The target is a PEP-CTERM protein-sorting domain-containing protein from Burkholderiales.

Target sequence: MKFLKTTFAGVALLACMAGVQATPINVGGVVWDPDYVAPGGAETDFIAEHQFTQWFGSTNYAKGTVNYGDAAGIGSVLSTVDGVSPGATGFVLQGVGRLGRINDNASNIGSGFGAAGSFCPGCEVTFGFGGIGLNKNNTFDLTNAWVTLYVDTSTLYTSPPAGQVGADKALDGTVWLDAKFNSLAFTSGNVASGFTAADLQVIGGLAAGNFDPNLLKFNSSAFFNPNAKYSSGGNGSITGNTIPEPSSLALIGLSLVGLGFARRKANKA

Starting nanobody, numbered sequentially along the chain: QVQLVESGGGLVQAGGSLRLSCAASGFKRPPFFVYWYRQAPGKEREWVAAIDEDGSNTEYADSVKGRFTISRDNAKNTVYLQMNSLKPEDTAVYYCYVLLGEEYWGQGTQVTVSA

Predicted complex (target, then binder):
């Protein structure tokens, strides 16, 4: 479907400019097709499926960090939530994870990290989130909430993380996308077994210019076994819309009017 | 059109076994993660098990661990839940679930375990 960018195409000009690297987006080694059509007709062209581990701990509001060893048993957390009272429980939701697939392309993580031809050859995309205060009425205080995606070529994260050192491996890459929470709410369930939807706003990272900053979503599901400190089965999707590179065909169309050359921006690569 | 269709439910006596299937269609690829949930009458929907894309990671709720086994056959685009040593407490409608941008639920299959 690259042809939607063509309005005046001369076949020879299109052939010269439509190389393989000109179709997929590659940012920091992370590769995806901006023309992807999501299942069910969704309006998103970026769907990353992910796996994570989350926990509730005492206060930790330092962006880009988690405190793995401070996790509380889910029973203690539940005892502070009555579903009606205002005010903080004192618990802060935190977590770490990794992307397993972008669109139809899996990472196929091995000892050298993502397989050749994957969305992240020789790399992985990890993430962390935290600073999410839990209120007694089942809502979240997002004042200090953060979520950051990292691209990493040096330190392999494994799920679930092995202690604080394992969790920190999700946070030690290069910032790929940085976002803040515009909203976070349960769509069903509760802190022990639930589904959440989050609307994010892109604020930084290597790929910040490649996404519509207001259409990033982080929807997830997680479950805690009774009295567990850490979730099981944590997964979900990060979805968004890619801002396409300026079409070389539109630039060519404008240049055909004046016989001038409308130069494609080099950062399009 | 994206669909998840469960099958294999039925009536079984305590201690018996059933194998549930979840056939996925309309996805361009086998879903990355697939879950089984269940809902007993008058209760909230409860997570049962999860499996990743190639089956190398499986996870279970403590209430079923050791009795239930989740597996998948990506050539058939189907996920299975083998349920052994069934108890009356396992009586529920069983759903498969995929989260891929949006939530996708099957219509469910009834499992009834008699004493």
């Amino acid at each position: 479907m690259k042809f939607l960018k063509t309005t005046f195409a001369g076949v020879a000009l299109l052939a010269c400019m439509a190389g393989v690297q000109a179709t997929p987006i590659n940012v920091g080694g992370v590769v995806w097709d901006p023309d992807y059509v999501a299942p069910g007709g969704a309006e998103t062209d970026f769907i990353a499926e992910h796996q994570f581990t989350q926990w509730f701990g005492s206060t930790n509001y330092a962006k880009g960090t988690v405190n793995y060893g401070d996790a509380a048993g889910i029973g203690s957390v539940l005892s502070t939530v009555d579903g009606v009272s205002p005010g903080a429980t004192g618990f802060v939701l935190q977590g770490v994870g990794r992307l397993g697939r972008i669109n139809d392309n899996a990472s196929n993580i091995g000892s050298g990290f993502g397989a050749a031809g994957s969305f992240c050859p020789g790399c992985e995309v990890t993430f962390g989130f935290g600073g999410i205060g839990l209120n007694k009425n089942n809502t979240f205080d997002l004042t200090n909430a953060w979520v950051t995606l990292y691209v990493d070529t040096s330190t392999l994260y494994t799920s679930p993380p092995a202690g604080q050192v394992g969790a920190d491996k999700a946070l030690d890459g290069t910032v790929w996308l940085d976002a803040k929470f515009n909203s976070l709410a349960f769509t069903s369930g509760n802190v022990a077994s639930g589904f959440t939807a989050a609307d994010l706003q892109v604020i930084g990272g290597l790929a910040a210019g490649n996404f519509d900053p207001n259409l990033l979503k982080f929807n997830s599901s997680a479950f805690f076994n009774p009295n567990a400190k850490y979730s099981s089965g944590g997964n979900g999707s990060i979805t968004g819309n890619t801002i396409p590179e300026p079409s070389s065909l539109a630039l060519i169309g404008l240049s055909l009017v004046g016989l001038g050359f409308a130069r494609r921006k080099a950062n399009k690569a | 059109q994206v669909q998840l269709v469960e099958s294999g439910g039925g009536l079984v006596q305590a201690g018996g076994s059933l194998r549930l299937s979840c056939a996925a269609s309309g996805f361009k690829r086998p879903p990355f993660f697939v879950y089984w949930y269940r809902q007993a009458p008058g209760k909230e929907r409860e997570w049962v098990a999860a499996i990743d894309e190639d089956g190398s990671n499986t996870e279970y709720a403590d209430s079923v661990k050791g009795r239930f086994t989740i597996s998948r056959d990506n050539a058939k685009n189907t996920v299975y839940l083998q349920m052994n040593s069934l108890k009356p407490e396992d009586t529920a409608v069983y759903y498969c679930y995929v989260l891929l941008g949006e939530e996708y639920w099957g219509q469910g299959t009834q499992v009834t375990v008699s004493a």

All structures and outcomes here are computed predictions, not measurements.

The first mutant, P31N in the nanobody's CDR1, is predicted to bind far more weakly than the starting design. P31 only grazes target R101, yet with asparagine there the complex has no reliable placement. So small a contact does not explain the loss, and the rigid proline may instead be holding the loop in shape.

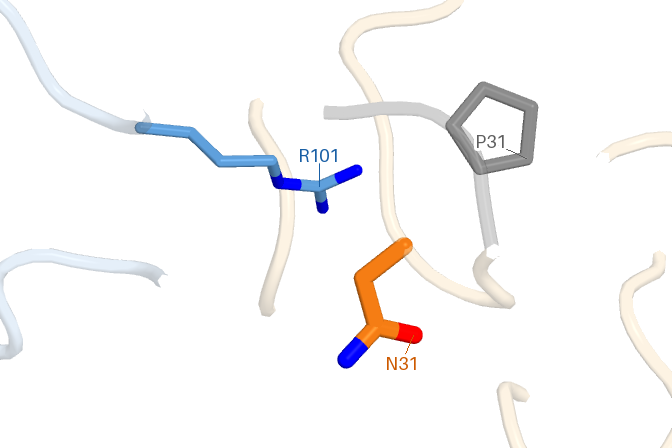
P31N laid onto the earlier design's pose near target R101, with the old side chain gray, the new one orange and target residues blue. Throughout, dashed lines are the polar contacts of just the one model drawn; only those that persist from model to model count as bonds in the text.

Next door, P30W also comes out far behind in the prediction. The backbone of P30 hydrogen-bonds to target R101, while the tryptophan mutant settles into no trustworthy pose. The bulky indole may be hard to fit into this stretch of CDR1.

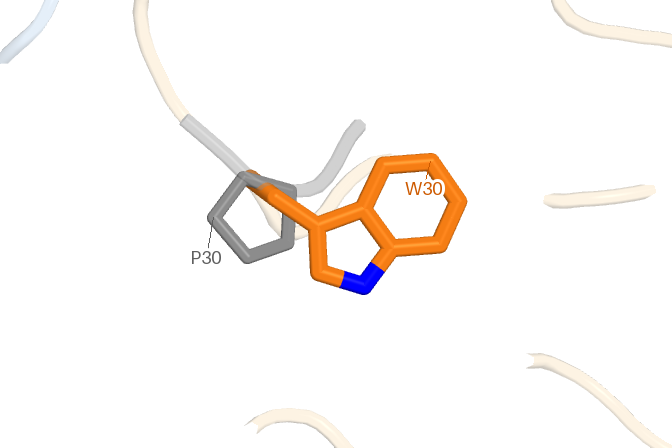
P30W, with no target residue close enough to be drawn.

With E103Q in CDR3, the modelled interaction gets stronger. The glutamate only brushes target T187 and F195, whereas the glutamine rests against F195. A neutral amide is probably easier than a charged carboxylate to place beside an aromatic ring. This mutant becomes the baseline.

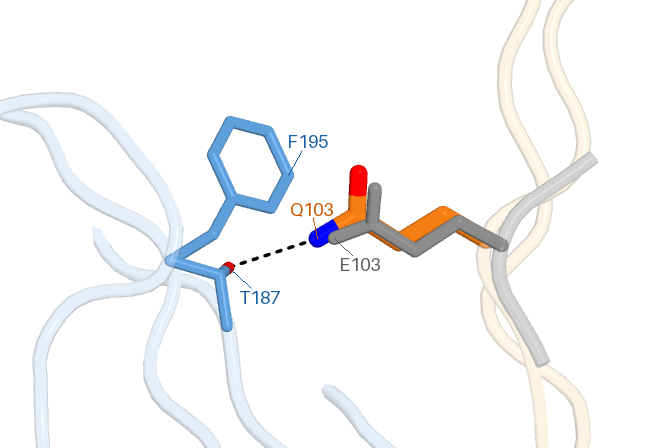
E103Q with target T187 and F195.

The next mutant combines Y35H in CDR1 with L99Y and L100T in CDR3, and is predicted to bind more tightly. H35 keeps the tyrosine's contact with target G233 and hydrogen-bonds to target N235. L99 lay against target N219, S220 and G236, while Y99 hydrogen-bonds to N219 and reaches S237. L100 sat on target I47 and E49, while T100 hydrogen-bonds to E49.

Elsewhere, binder F32 loses touch with target S107, and binder Y37 loses its hydrogen bond to target S221. Polar groups plausibly suit these polar strands, though no single mutation can take the credit. All three enter the baseline.

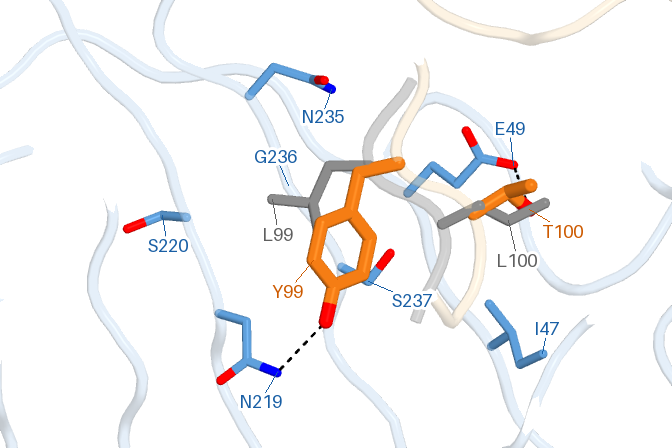
L99Y and L100T with target I47, E49, N219, N235 and S237.

F32Y in CDR1 leaves predicted binding about the same. Both rings lie against target E49 and G100, and the tyrosine trades target R101 for H50 without a hydrogen bond from its hydroxyl. Binder K28, E59 and Y60 pick up contacts with target D104, S232 and N225 respectively, to no net benefit. The baseline keeps F32.

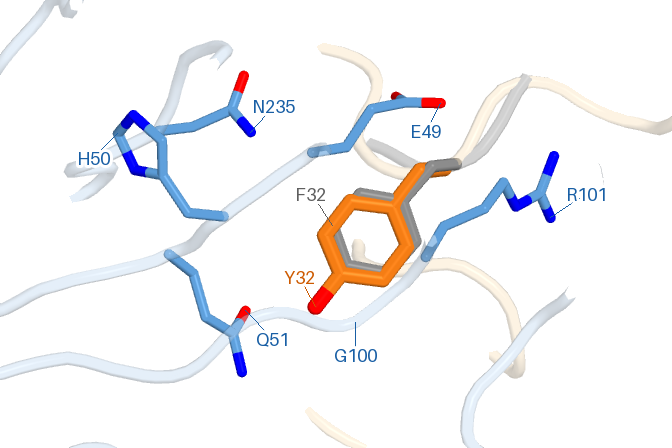
F32Y with target E49, H50, G100 and R101.

P30Q comes out level with the baseline in the prediction. Glutamine makes the same backbone hydrogen bond to target R101 as proline. Proline is therefore not essential here, and the trouble with tryptophan more likely lies in its size or shape. P30 stays.

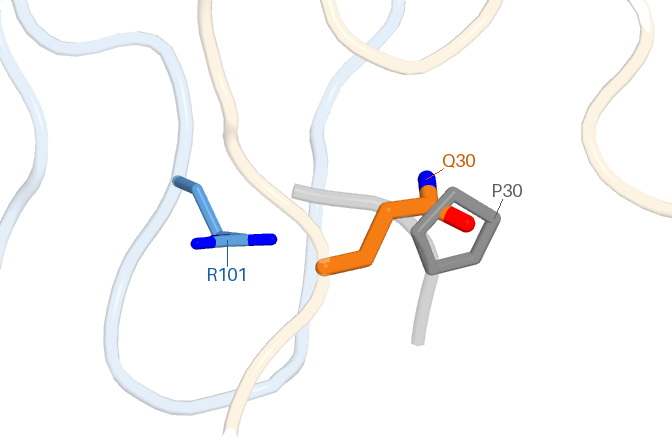
P30Q with target R101.

Combining H35Y, T100L and E102R makes the modelled interaction much weaker. Y35 still touches target N235 but loses the histidine's hydrogen bond to it and the contact with target G233. L100 returns to target I47 and E49 without the threonine's hydrogen bond. In CDR3, R102 merely skims target G40, as the glutamate did.

CDR1 contacts shift too: binder F32 and F33 gain backbone hydrogen bonds to target E49 but stop resting on E49 and N235 respectively. The two reversions, the charge reversal or both could be responsible, and none is kept.

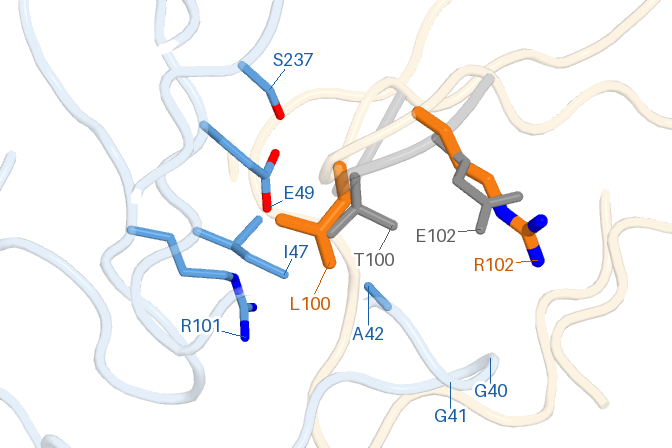
T100L and E102R with target G40, I47 and E49.

The mutant carrying F33D in CDR1, E59P in CDR2 and E102Y in CDR3 is predicted to bind far more weakly. In the baseline, F33 leans on target N235, E59 hydrogen-bonds to the backbone of target G233, and E102 hardly reaches target G40. The mutant cannot be placed with confidence. Swapping an interface ring for a charge could be costly, as could a proline that constrains the backbone and removes a hydrogen bond, but the effects cannot be separated. The baseline stands.

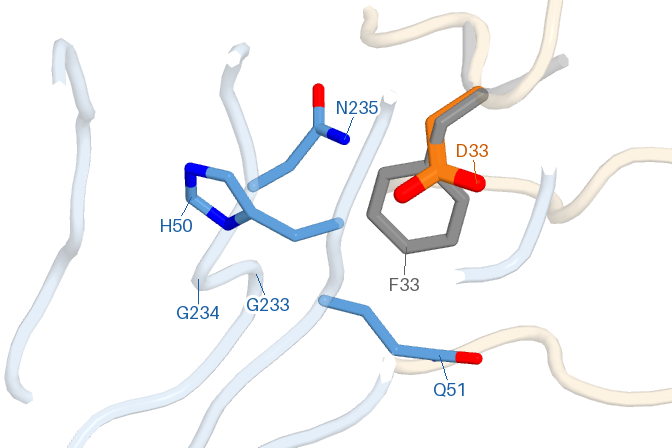
F33D laid onto the earlier design's pose, with target Q51, G233 and N235.

H35T comes out ahead in the prediction. This is despite losing the histidine's hydrogen bond to target N235 and its contact with target G233, for the threonine scarcely reaches N235. Binder F33 now touches G233, while binder V2 and K28 gain contacts with target P39 and D104 respectively. A smaller side chain may let its neighbours settle closer to the target. T35 joins the baseline.

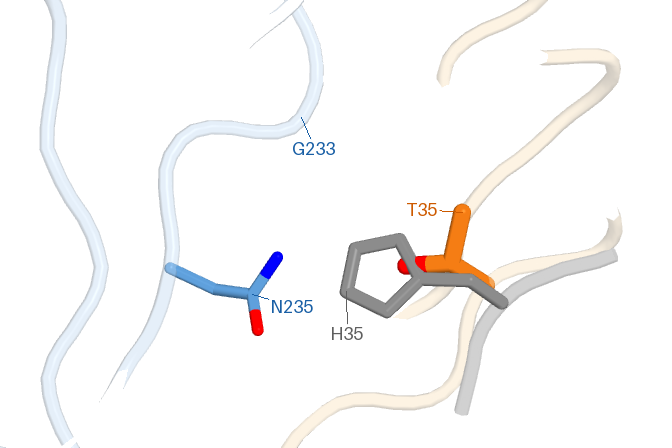
H35T with target G233 and N235.

With E53N in CDR2, the modelled interaction is essentially unchanged. E53 forms a salt bridge with target R101, hydrogen-bonds to S107 and lies against I109, whereas the shorter asparagine only grazes target S107, N108 and I109. The contacts alone would suggest a loss, so perhaps these bonds do little more than repay the cost of taking the carboxylate out of water. E53 remains.

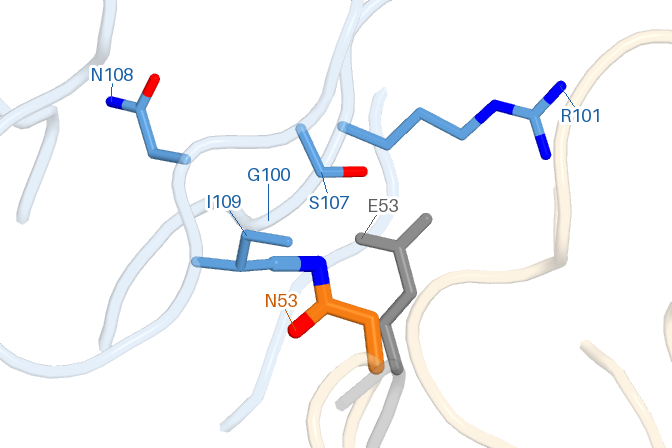
E53N with target R101, S107, N108 and I109.

R29V, N57T and E102F, one in each CDR, together make no appreciable difference to predicted binding. V29 keeps the arginine's contacts with target R101 and D104, but loses N105 and the hydrogen bond to the D104 backbone. T57 hydrogen-bonds to the backbone of target S159, which the asparagine only brushed. F102 rests on target A42, which the glutamate hardly reached, and binder D54 loses contact with target I109. Gains and losses may cancel, or all may be minor. None is carried forward.

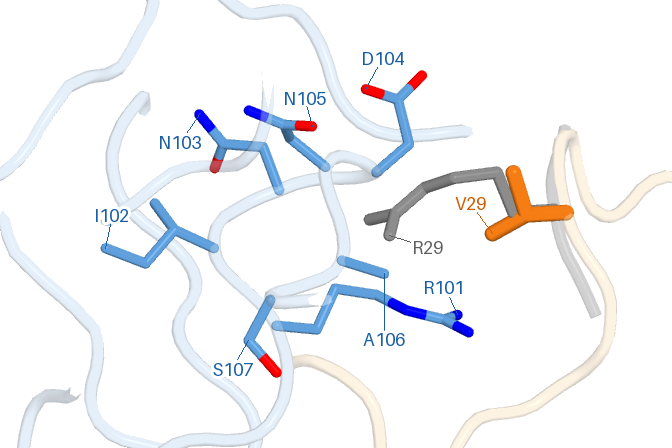
R29V with target R101, D104 and N105.

A mutant with K28R and R29Y in CDR1 and Y99L in CDR3 also ties with the baseline in the prediction. R28 preserves the lysine's salt bridge with target D104 and adds contact with target P39. Y29 touches only D104, giving up the arginine's hydrogen bond and its other contacts. L99 lies against target S220 and G236, without the tyrosine's hydrogen bond to N219. That bond seems dispensable, at least in this combination. The baseline is retained.

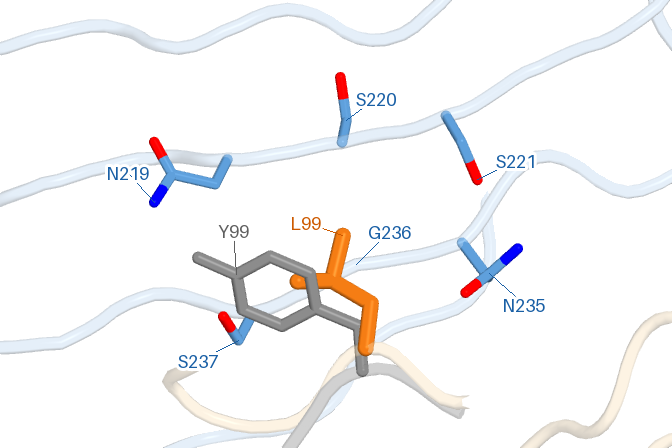
Y99L with target N219, S220, G236 and S237.

G101Q in CDR3 is predicted to bind about as tightly as the baseline. The glycine backbone hydrogen-bonds to target S237, while the glutamine bonds to the backbone of target P39 and touches A42 and I47. Binder T100 takes over the backbone bond to S237 but loses its own to target E49. The loop appears to exchange one set of contacts for a comparable one, and G101 stays.

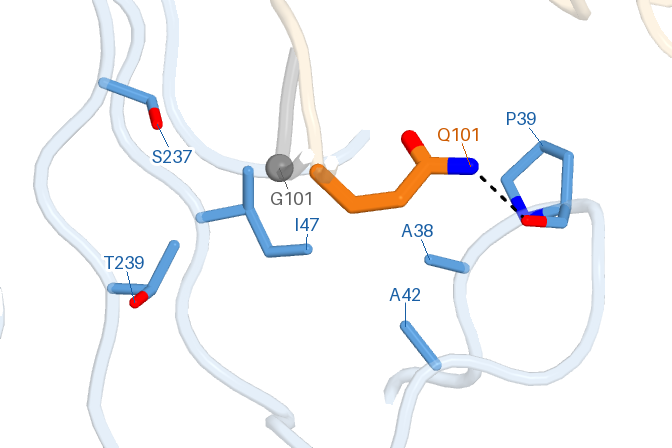
G101Q with target P39, A42, I47 and S237.

D54I in CDR2 neither strengthens nor weakens the modelled interaction. The aspartate touches target I109, but the isoleucine makes no lasting contact with the target, despite that hydrophobic partner nearby. The position probably contributes little, and D54 is kept.

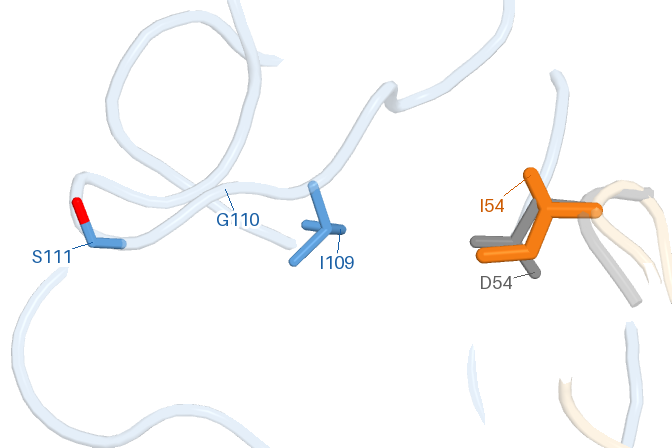
D54I with target I109, G110 and S111.

T100S comes out even in the prediction. Serine, like threonine, touches target E49 and hydrogen-bonds to it, suggesting that the methyl group adds little. Binder D54 again loses contact with target I109 at no evident cost. The baseline keeps T100.

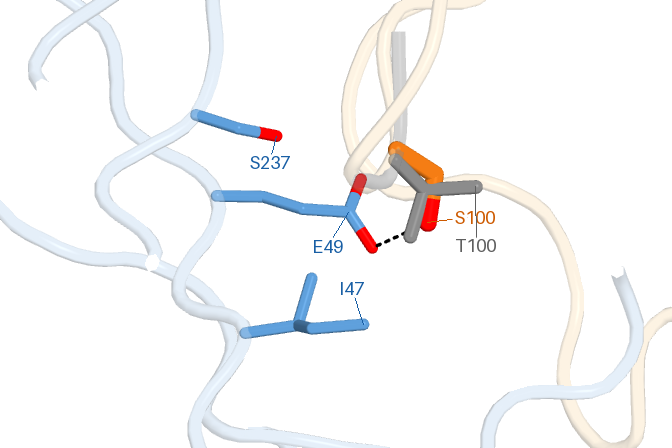
T100S with target I47, E49 and S237.

The best design is thus the baseline established by H35T. It carries Y35T, L99Y, L100T and E103Q relative to the start, has a confidently modelled interface, and is predicted to bind far more tightly than the starting nanobody.

Final sequence: QVQLVESGGGLVQAGGSLRLSCAASGFKRPPFFVTWYRQAPGKEREWVAAIDEDGSNTEYADSVKGRFTISRDNAKNTVYLQMNSLKPEDTAVYYCYVYTGEQYWGQGTQVTVSA

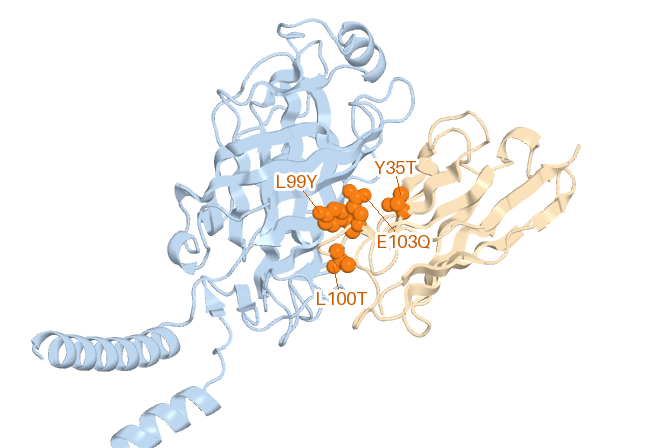
The whole final complex, with the target pale blue, the binder pale orange and side chains that differ from the start as orange spheres.

The predictions favor a binder that covers this target's strands with aromatic side chains. Binder F32 and F33 lie over target E49 to Q51, G100, G233 and N235, with tyrosine serving equally at 32. Binder Y37, Y97 and W105 gather around target F195, and binder W47 covers target F223. Around them, binder E59 hydrogen-bonds to target G233, and binder Y60 and D62 to target N225. Apart from 32, none of these positions is tested alone, so their roles are inferred from contacts.

The clearest preferences on the binder are proline at 31, a small threonine at 35 and neutral glutamine over glutamate at 103. Threonine or serine at 100 supplies a hydroxyl for target E49, and lysine or arginine at 28 pairs with target D104. Binder positions 29, 53, 54, 57, 99 and 101 tolerate the alternatives tried, some only in combination, which shows that an extra hydrogen bond or salt bridge need not improve a prediction.

The mutations to avoid are P31N and P30W, along with the combinations H35Y/T100L/E102R and F33D/E59P/E102Y, in which the individual culprits remain unresolved.